The starting design is an antibody Fv set against a DUF1858 domain-containing protein from Euryarchaeota archaeon RBG_16_68_12. Nothing here has been assayed: all structures and binding effects are model predictions.

Target sequence, possibly a single domain: MRPARPAKRSARITGKEAVHDLAERDPGLRLALLSYGICGCCVGDAPLADAAAQRGVDLKSLLKELNALV

Starting Fv: VH: QVQLQESGPGLVKPSETLSVTCTVSGGSITGVDYLWGWIRQPPGKGLEWIGSIYGGVVTNYNPSLKSRVTISVDTSKNQFSLKLSSVTAADTAVYYCARLAIAGPDGPGQRSSLKIDHWGQGTLVTVSS VL: DIQMTQSPSTLSASVGDSVTITCRASQSTSNNVAWYQQKPGKAPKLLIYKVSSLESGVPSRFSGSGSGTEFTLTISSLQPDDFATYYCQQDRVYLLTFGQGTKLEIK

Here is the predicted structure of the unmutated complex.
Amino acid sequence: MRPARPAKRSARITGKEAVHDLAERDPGLRLALLSYGICGCCVGDAPLADAAAQRGVDLKSLLKELNALV
Amino acid sequence: QVQLQESGPGLVKPSETLSVTCTVSGGSITGVDYLWGWIRQPPGKGLEWIGSIYGGVVTNYNPSLKSRVTISVDTSKNQFSLKLSSVTAADTAVYYCARLAIAGPDGPGQRSSLKIDHWGQGTLVTVSS
Amino acid sequence: DIQMTQSPSTLSASVGDSVTITCRASQSTSNNVAWYQQKPGKAPKLLIYKVSSLESGVPSRFSGSGSGTEFTLTISSLQPDDFATYYCQQDRVYLLTFGQGTKLEIK
Repeated sequence: MRPARPAKRSARITGKEAVHDLAERDPGLRLALLSYGICGCCVGDAPLADAAAQRGVDLKSLLKELNALV
Repeated sequence: QVQLQESGPGLVKPSETLSVTCTVSGGSITGVDYLWGWIRQPPGKGLEWIGSIYGGVVTNYNPSLKSRVTISVDTSKNQFSLKLSSVTAADTAVYYCARLAIAGPDGPGQRSSLKIDHWGQGTLVTVSS
Repeated sequence: DIQMTQSPSTLSASVGDSVTITCRASQSTSNNVAWYQQKPGKAPKLLIYKVSSLESGVPSRFSGSGSGTEFTLTISSLQPDDFATYYCQQDRVYLLTFGQGTKLEIK
């Protein structure tokens, strides 16, 4: 297990966050993103919104799901 | 090549806790490519998924069993374990550990599928006084 | 919570026959259906995933199809090695559900 980063106040996910940062922040977010085929290993700094668009995932629905997990 | 092997006591008394451990070789259980799970099969009956763990920390459990199930990891031994509390004769089954792979998605906006591409050989656990 | 119901429960057939096993979901699913073969005393073996994708090393006489709530496994030109029990499986939101199984017996 990687060392946990210091906890931040749970910030609302807007879609501007890098996929890598979201996946590293929370394993539950990583698993949810993988279920849509959104993998941070190849796209590191790409914003969540761009990754969702590439996969044809409705961003509004995705943000609702991800924000319910944090 | 990944291999999974179950181990643990084959006999458990009613009301006690059933415990089975899966030893994984050929891949890390804390890696990000797979989930690791438990499936059981009562003798002569069908398959029932118990739960899975991802990244060594994120668990998801069958709702019908959730109150009695804990899946945990020992990263130093690359093992993951099942504990099922308050067992009865209905929990007598062959217990399989498994690797769950993510496949897909098939099209825009759809979710990927989970497939179980590797299974342990299974271990029978009998609940009996 | 999605229920998977297989039919028939038992199927008798001869070597060389073609057979179809059906799995019905209680709710519409996306393409999250897999099929497994299990022989007595052994772990299940993956045959088909994502409804119709053939797992590596599985003979092409196995095929899958379906959408929505109804999915099928077809085995053409049955071989002696194909007499076994077959299970369908779906997943949704990280939850897996199996059908009850279909035992394929030699006639």

Antibody residues are marked HC (heavy chain) or LC (light chain) and numbered sequentially along each chain; unmarked residues are the target's. The Fv sits on a helical stretch from Pro27 to Tyr36. CDR-H1 and CDR-H2 cover Pro27, Arg30, Leu31 and Leu34, while CDR-L3 meets Leu31 and Ser35. CDR-H3 runs over Leu34 to Gly37 and reaches Arg55, Gly56 and Glu65.

## Candidate 1: HC Tyr54Leu

Set against the starting design, HC Tyr54Leu is predicted to be a weaker binder. The CDR-H2 tyrosine lies against Arg30, Leu31 and Leu34; with leucine, the complex has no reliable placement. A smaller, branched side chain probably cannot cover this helix face as a flat ring does.

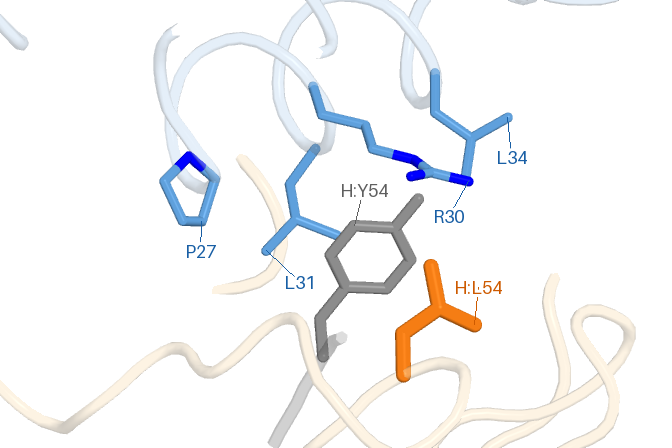
HC Tyr54Leu beside Pro27, Arg30, Leu31 and Leu34, with the old side chain gray, the new one orange and target residues blue. Only one of the repeated predictions is pictured each time, with dashes for its possible hydrogen bonds; some don't hold up in repeat predictions, and the text doesn't count them.

## Candidate 2: HC Gly107Tyr

With HC Gly107Tyr, the modelled hold on the target is weaker. This CDR-H3 glycine has no lasting target contact, and the tyrosine version's pose is uncertain, so contacts offer no explanation.

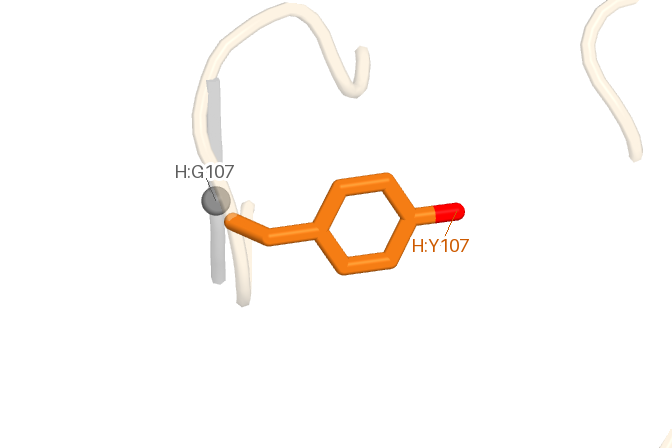
HC Gly107Tyr, with no target residue near enough to draw.

## Candidate 3: HC Tyr54Ile

HC Tyr54Ile versus the working design, still the original: the predicted advantage goes to the working design. The ring's packing on Arg30, Leu31 and Leu34 again gives way to an unsettled pose, suggesting that hydrophobicity alone is not enough.

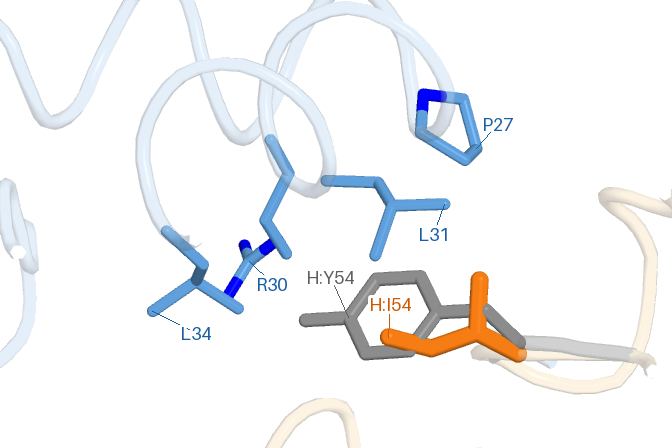
HC Tyr54Ile laid onto the earlier pose, near Pro27, Arg30, Leu31 and Leu34.

## Candidate 4: HC Gly104Leu

The HC Gly104Leu candidate is predicted to bind far more strongly and becomes the working design. In CDR-H3, the glycine makes no consistent contact, and leucine only grazes Leu34 and Gly37. LC Tyr94 gains a hydrogen bond to the Ser35 backbone, while HC Ser112 loses one and HC Arg111 loses its salt bridge to Glu65. These shifts hardly explain so large a gain; replacing a flexible glycine may steady the loop.

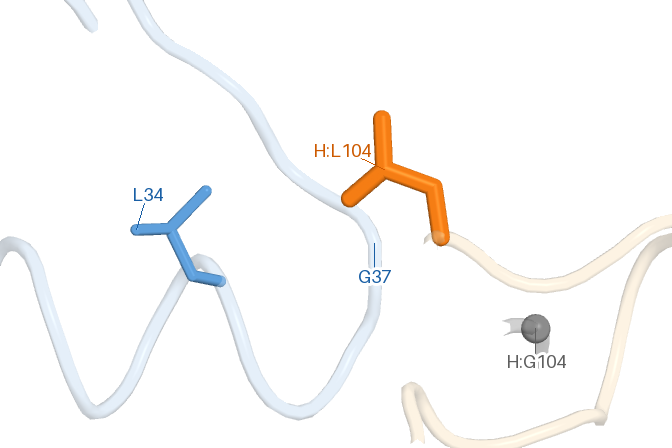
HC Gly104Leu next to Leu34 and Gly37.

## Candidate 5: HC Gly107Glu

With HC Gly107Glu, the computed hold is essentially unchanged, and glycine stays. In the working design, this position now hydrogen-bonds to Arg55 through its backbone, and glutamate does the same. No salt bridge appears despite the opposite charges.

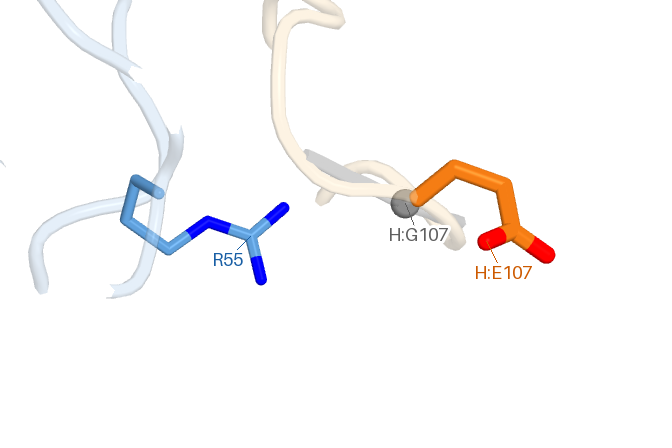
HC Gly107Glu next to Arg55.

## Candidate 6: HC Tyr54Trp

Between HC Tyr54Trp and the working design, predicted binding favors the working design. Tryptophan keeps the tyrosine's current contacts with Pro27, Arg30 and Leu31 and adds Leu34. HC Val58 picks up Gly28 and Leu31, and the Glu65 salt bridge returns. However, HC Leu35 comes off Leu31 and HC Ile102 off Leu34, so the larger ring may be displacing useful neighbors.

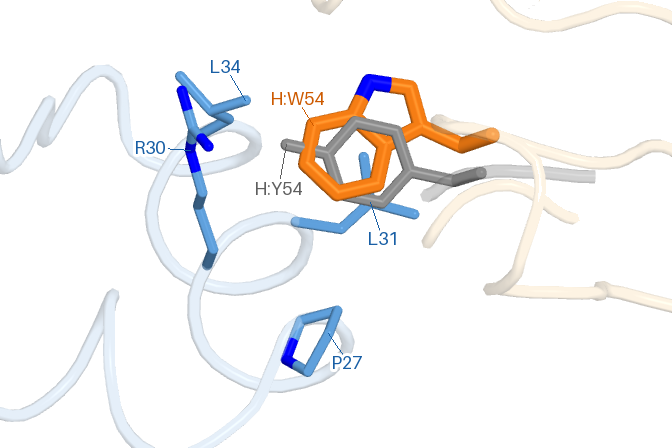
HC Tyr54Trp among Pro27, Arg30, Leu31 and Leu34.

## Candidate 7: LC Tyr94Phe

LC Tyr94Phe is modelled as about equal to the working design in binding, and is not kept. Phenylalanine preserves this CDR-L3 position's packing on Leu31 and Ser35 but lacks the hydroxyl that hydrogen-bonds to their backbones. Those bonds apparently add little.

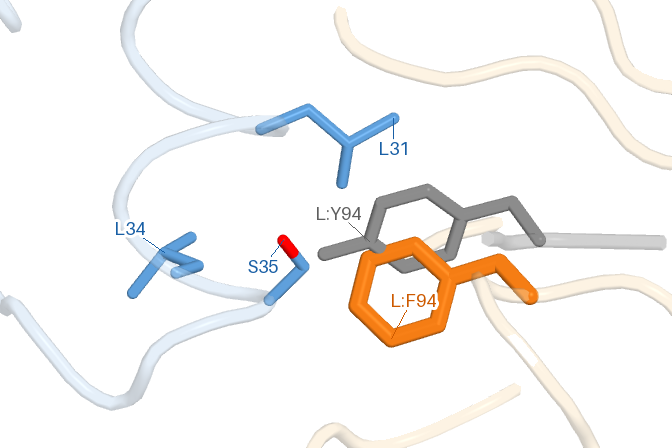
LC Tyr94Phe near Leu31, Leu34 and Ser35.

## Candidate 8: HC Pro105Glu

The predicted hold is far weaker with HC Pro105Glu. This CDR-H3 proline rests on Gly37, whereas glutamate uses its backbone to hydrogen-bond to Arg55. HC Arg111 regains Glu65, and LC Tyr94 trades its bond to the Ser35 backbone for one to Ala32. Proline probably supplies both loop rigidity and a close nonpolar fit over Gly37, which a flexible, charged residue cannot.

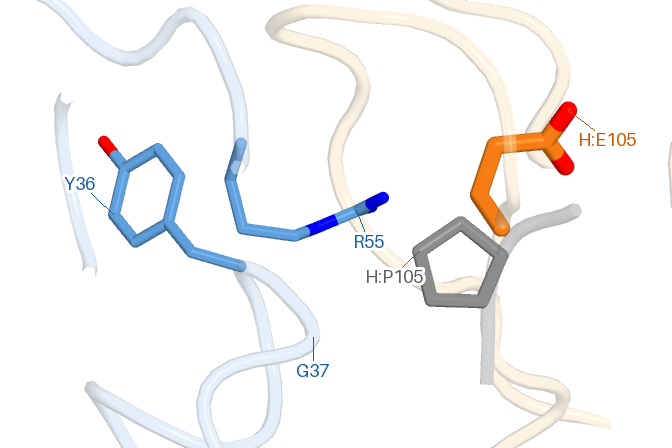
HC Pro105Glu near Tyr36, Gly37 and Arg55.

## Candidate 9: HC Asp33Phe

HC Asp33Phe versus the working design: the predicted advantage goes to the candidate, and the swap is carried forward alongside HC Gly104Leu. The CDR-H1 aspartate has no stable partner on the target, but phenylalanine nestles against Leu34, Cys39 and Cys41. This nonpolar patch suits a ring better than a charge, and covering it likely outweighs HC Val32 losing touch with Arg30.

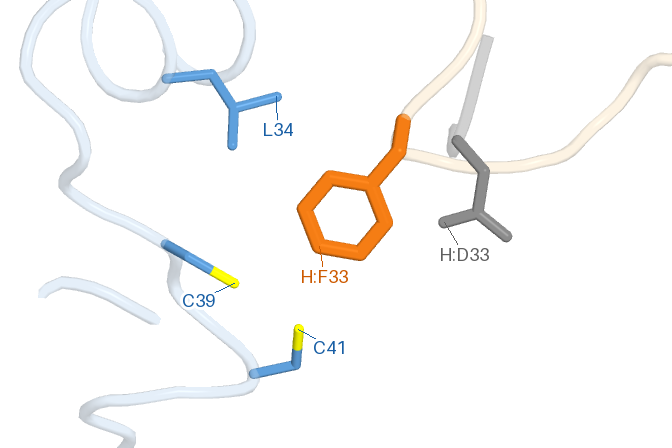
HC Asp33Phe with Leu34, Cys39 and Cys41.

## Candidate 10: HC Val58Pro

Compared with the new working design, HC Val58Pro is expected to bind far more weakly. The CDR-H2 valine leans on Pro27, while proline makes no lasting contact. HC Val32 returns to Arg30, but HC Phe33 leaves Leu34, Cys39 and Cys41 altogether. Proline's constrained backbone may reshape the loop enough to shift the whole Fv.

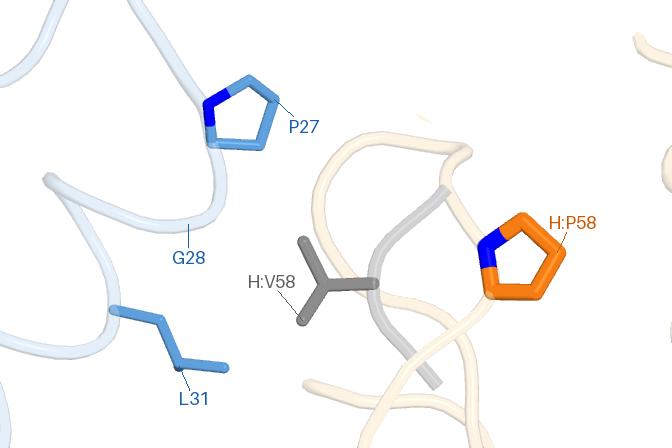
HC Val58Pro near Pro27, Gly28 and Leu31.

## Candidate 11: HC Arg111Thr

With HC Arg111Thr, the modelled hold stays about the same, and arginine is retained. That CDR-H3 residue lies against Tyr36 and hydrogen-bonds to it; the shorter threonine merely brushes Ser35. The Tyr36 contact seems dispensable, perhaps because pinning down a long, charged side chain costs about what it earns.

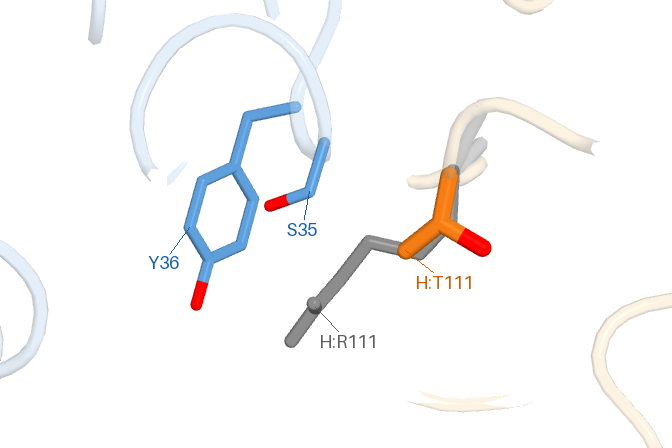
HC Arg111Thr beside Ser35 and Tyr36.

## Candidate 12: LC Tyr94Pro

LC Tyr94Pro and the working design tie in predicted binding, so tyrosine stays. Proline keeps the packing on Leu31 but gives up the Ser35 contact and the hydrogen bonds. LC Val93 moves onto Ser35 and HC Ser112 bonds to the Gly37 backbone, which may compensate. All the residues tried here cover Leu31, suggesting that this is the position's main job.

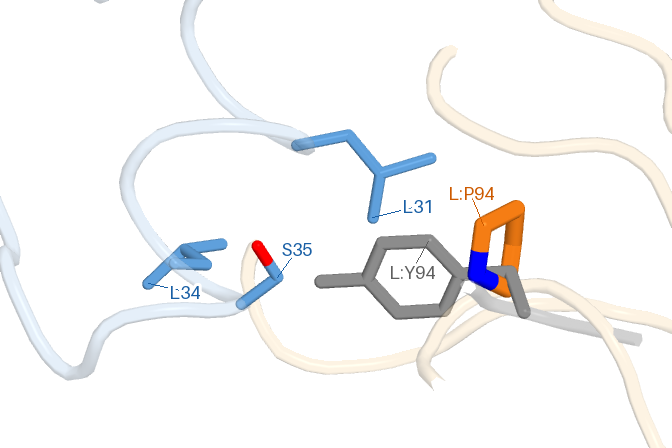
LC Tyr94Pro near Leu31, Leu34 and Ser35.

## Candidate 13: HC Leu104Met

The HC Leu104Met candidate is computed to bind about as well as the working design and is not adopted. Leucine skims Leu34 and Gly37, while methionine settles against Gly37. Either medium-sized hydrophobic side chain appears to serve.

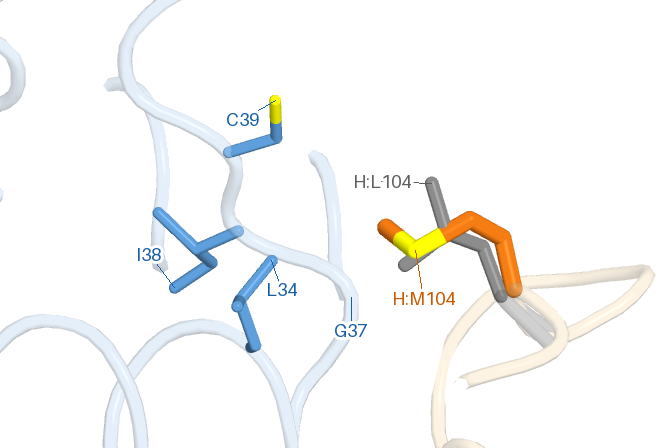
HC Leu104Met near Leu34, Gly37, Ile38 and Cys39.

## Candidate 14: HC Ser112Pro

With HC Ser112Pro, the predicted hold is far weaker. This CDR-H3 serine hydrogen-bonds to the Leu34 backbone, pairs backbone to backbone with Ser35, and packs against Ser35 too. Proline, with neither a hydroxyl nor an amide hydrogen, keeps only the packing. HC Tyr54 also loses Pro27, HC Pro105 loses Gly37, and HC Arg111 loses its bond to Tyr36. The serine likely anchors the loop at the helix end.

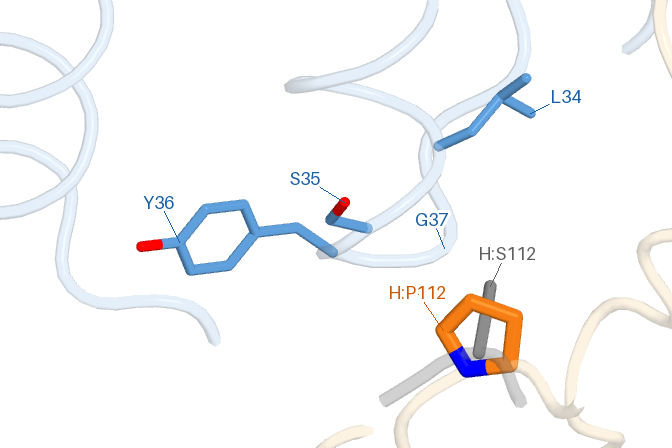
HC Ser112Pro beside Leu34, Ser35, Tyr36 and Gly37.

## Candidate 15: HC Leu104Trp

HC Leu104Trp versus the working design: predicted binding favors the working design by a wide margin. Leucine's light touch on Leu34 and Gly37 gives way to a complex with no dependable pose. Tryptophan is plausibly too bulky for a spot that accepts leucine or methionine.

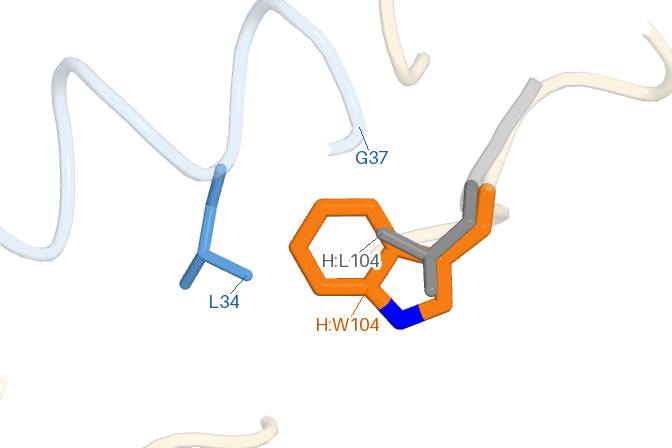
HC Leu104Trp laid onto the earlier pose, near Leu34 and Gly37.

## What the target wants

The best design is HC Asp33Phe + HC Gly104Leu, predicted to bind far better than the start, with a confidently modelled interface.

Final Fv: VH: QVQLQESGPGLVKPSETLSVTCTVSGGSITGVFYLWGWIRQPPGKGLEWIGSIYGGVVTNYNPSLKSRVTISVDTSKNQFSLKLSSVTAADTAVYYCARLAIALPDGPGQRSSLKIDHWGQGTLVTVSS VL: DIQMTQSPSTLSASVGDSVTITCRASQSTSNNVAWYQQKPGKAPKLLIYKVSSLESGVPSRFSGSGSGTEFTLTISSLQPDDFATYYCQQDRVYLLTFGQGTKLEIK

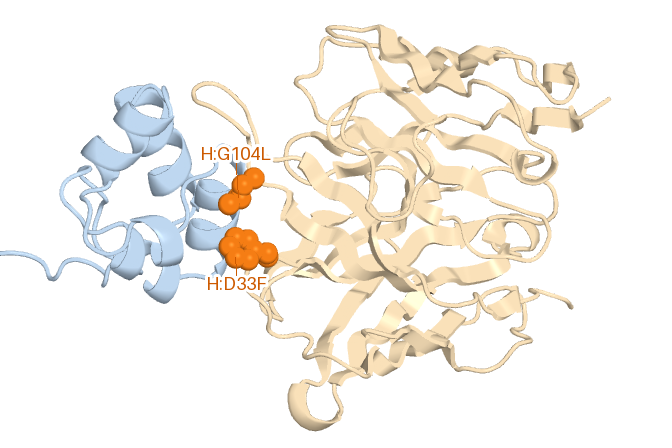
The final complex, with the target pale blue, the Fv pale orange and the swapped side chains as orange spheres.

The predictions favor nonpolar coverage of the helix face and its adjoining loop. That means phenylalanine at HC 33 over Leu34, Cys39 and Cys41, tyrosine at HC 54 over Pro27, Arg30 and Leu31, and valine at HC 58 on Pro27. In CDR-H3 they favor leucine or methionine at HC 104, proline at HC 105 against Gly37, and serine at HC 112 bonding to the Leu34 and Ser35 backbones.

There is latitude at LC 94, where tyrosine, phenylalanine and proline all cover Leu31. HC 111 tolerates threonine, and HC 107, which bonds to Arg55 through its backbone, tolerates glutamate.

The predictions argue against leucine, isoleucine or tryptophan at HC 54, tryptophan at HC 104, glutamate at HC 105, proline at HC 58 or HC 112 and, at least in the starting design, tyrosine at HC 107.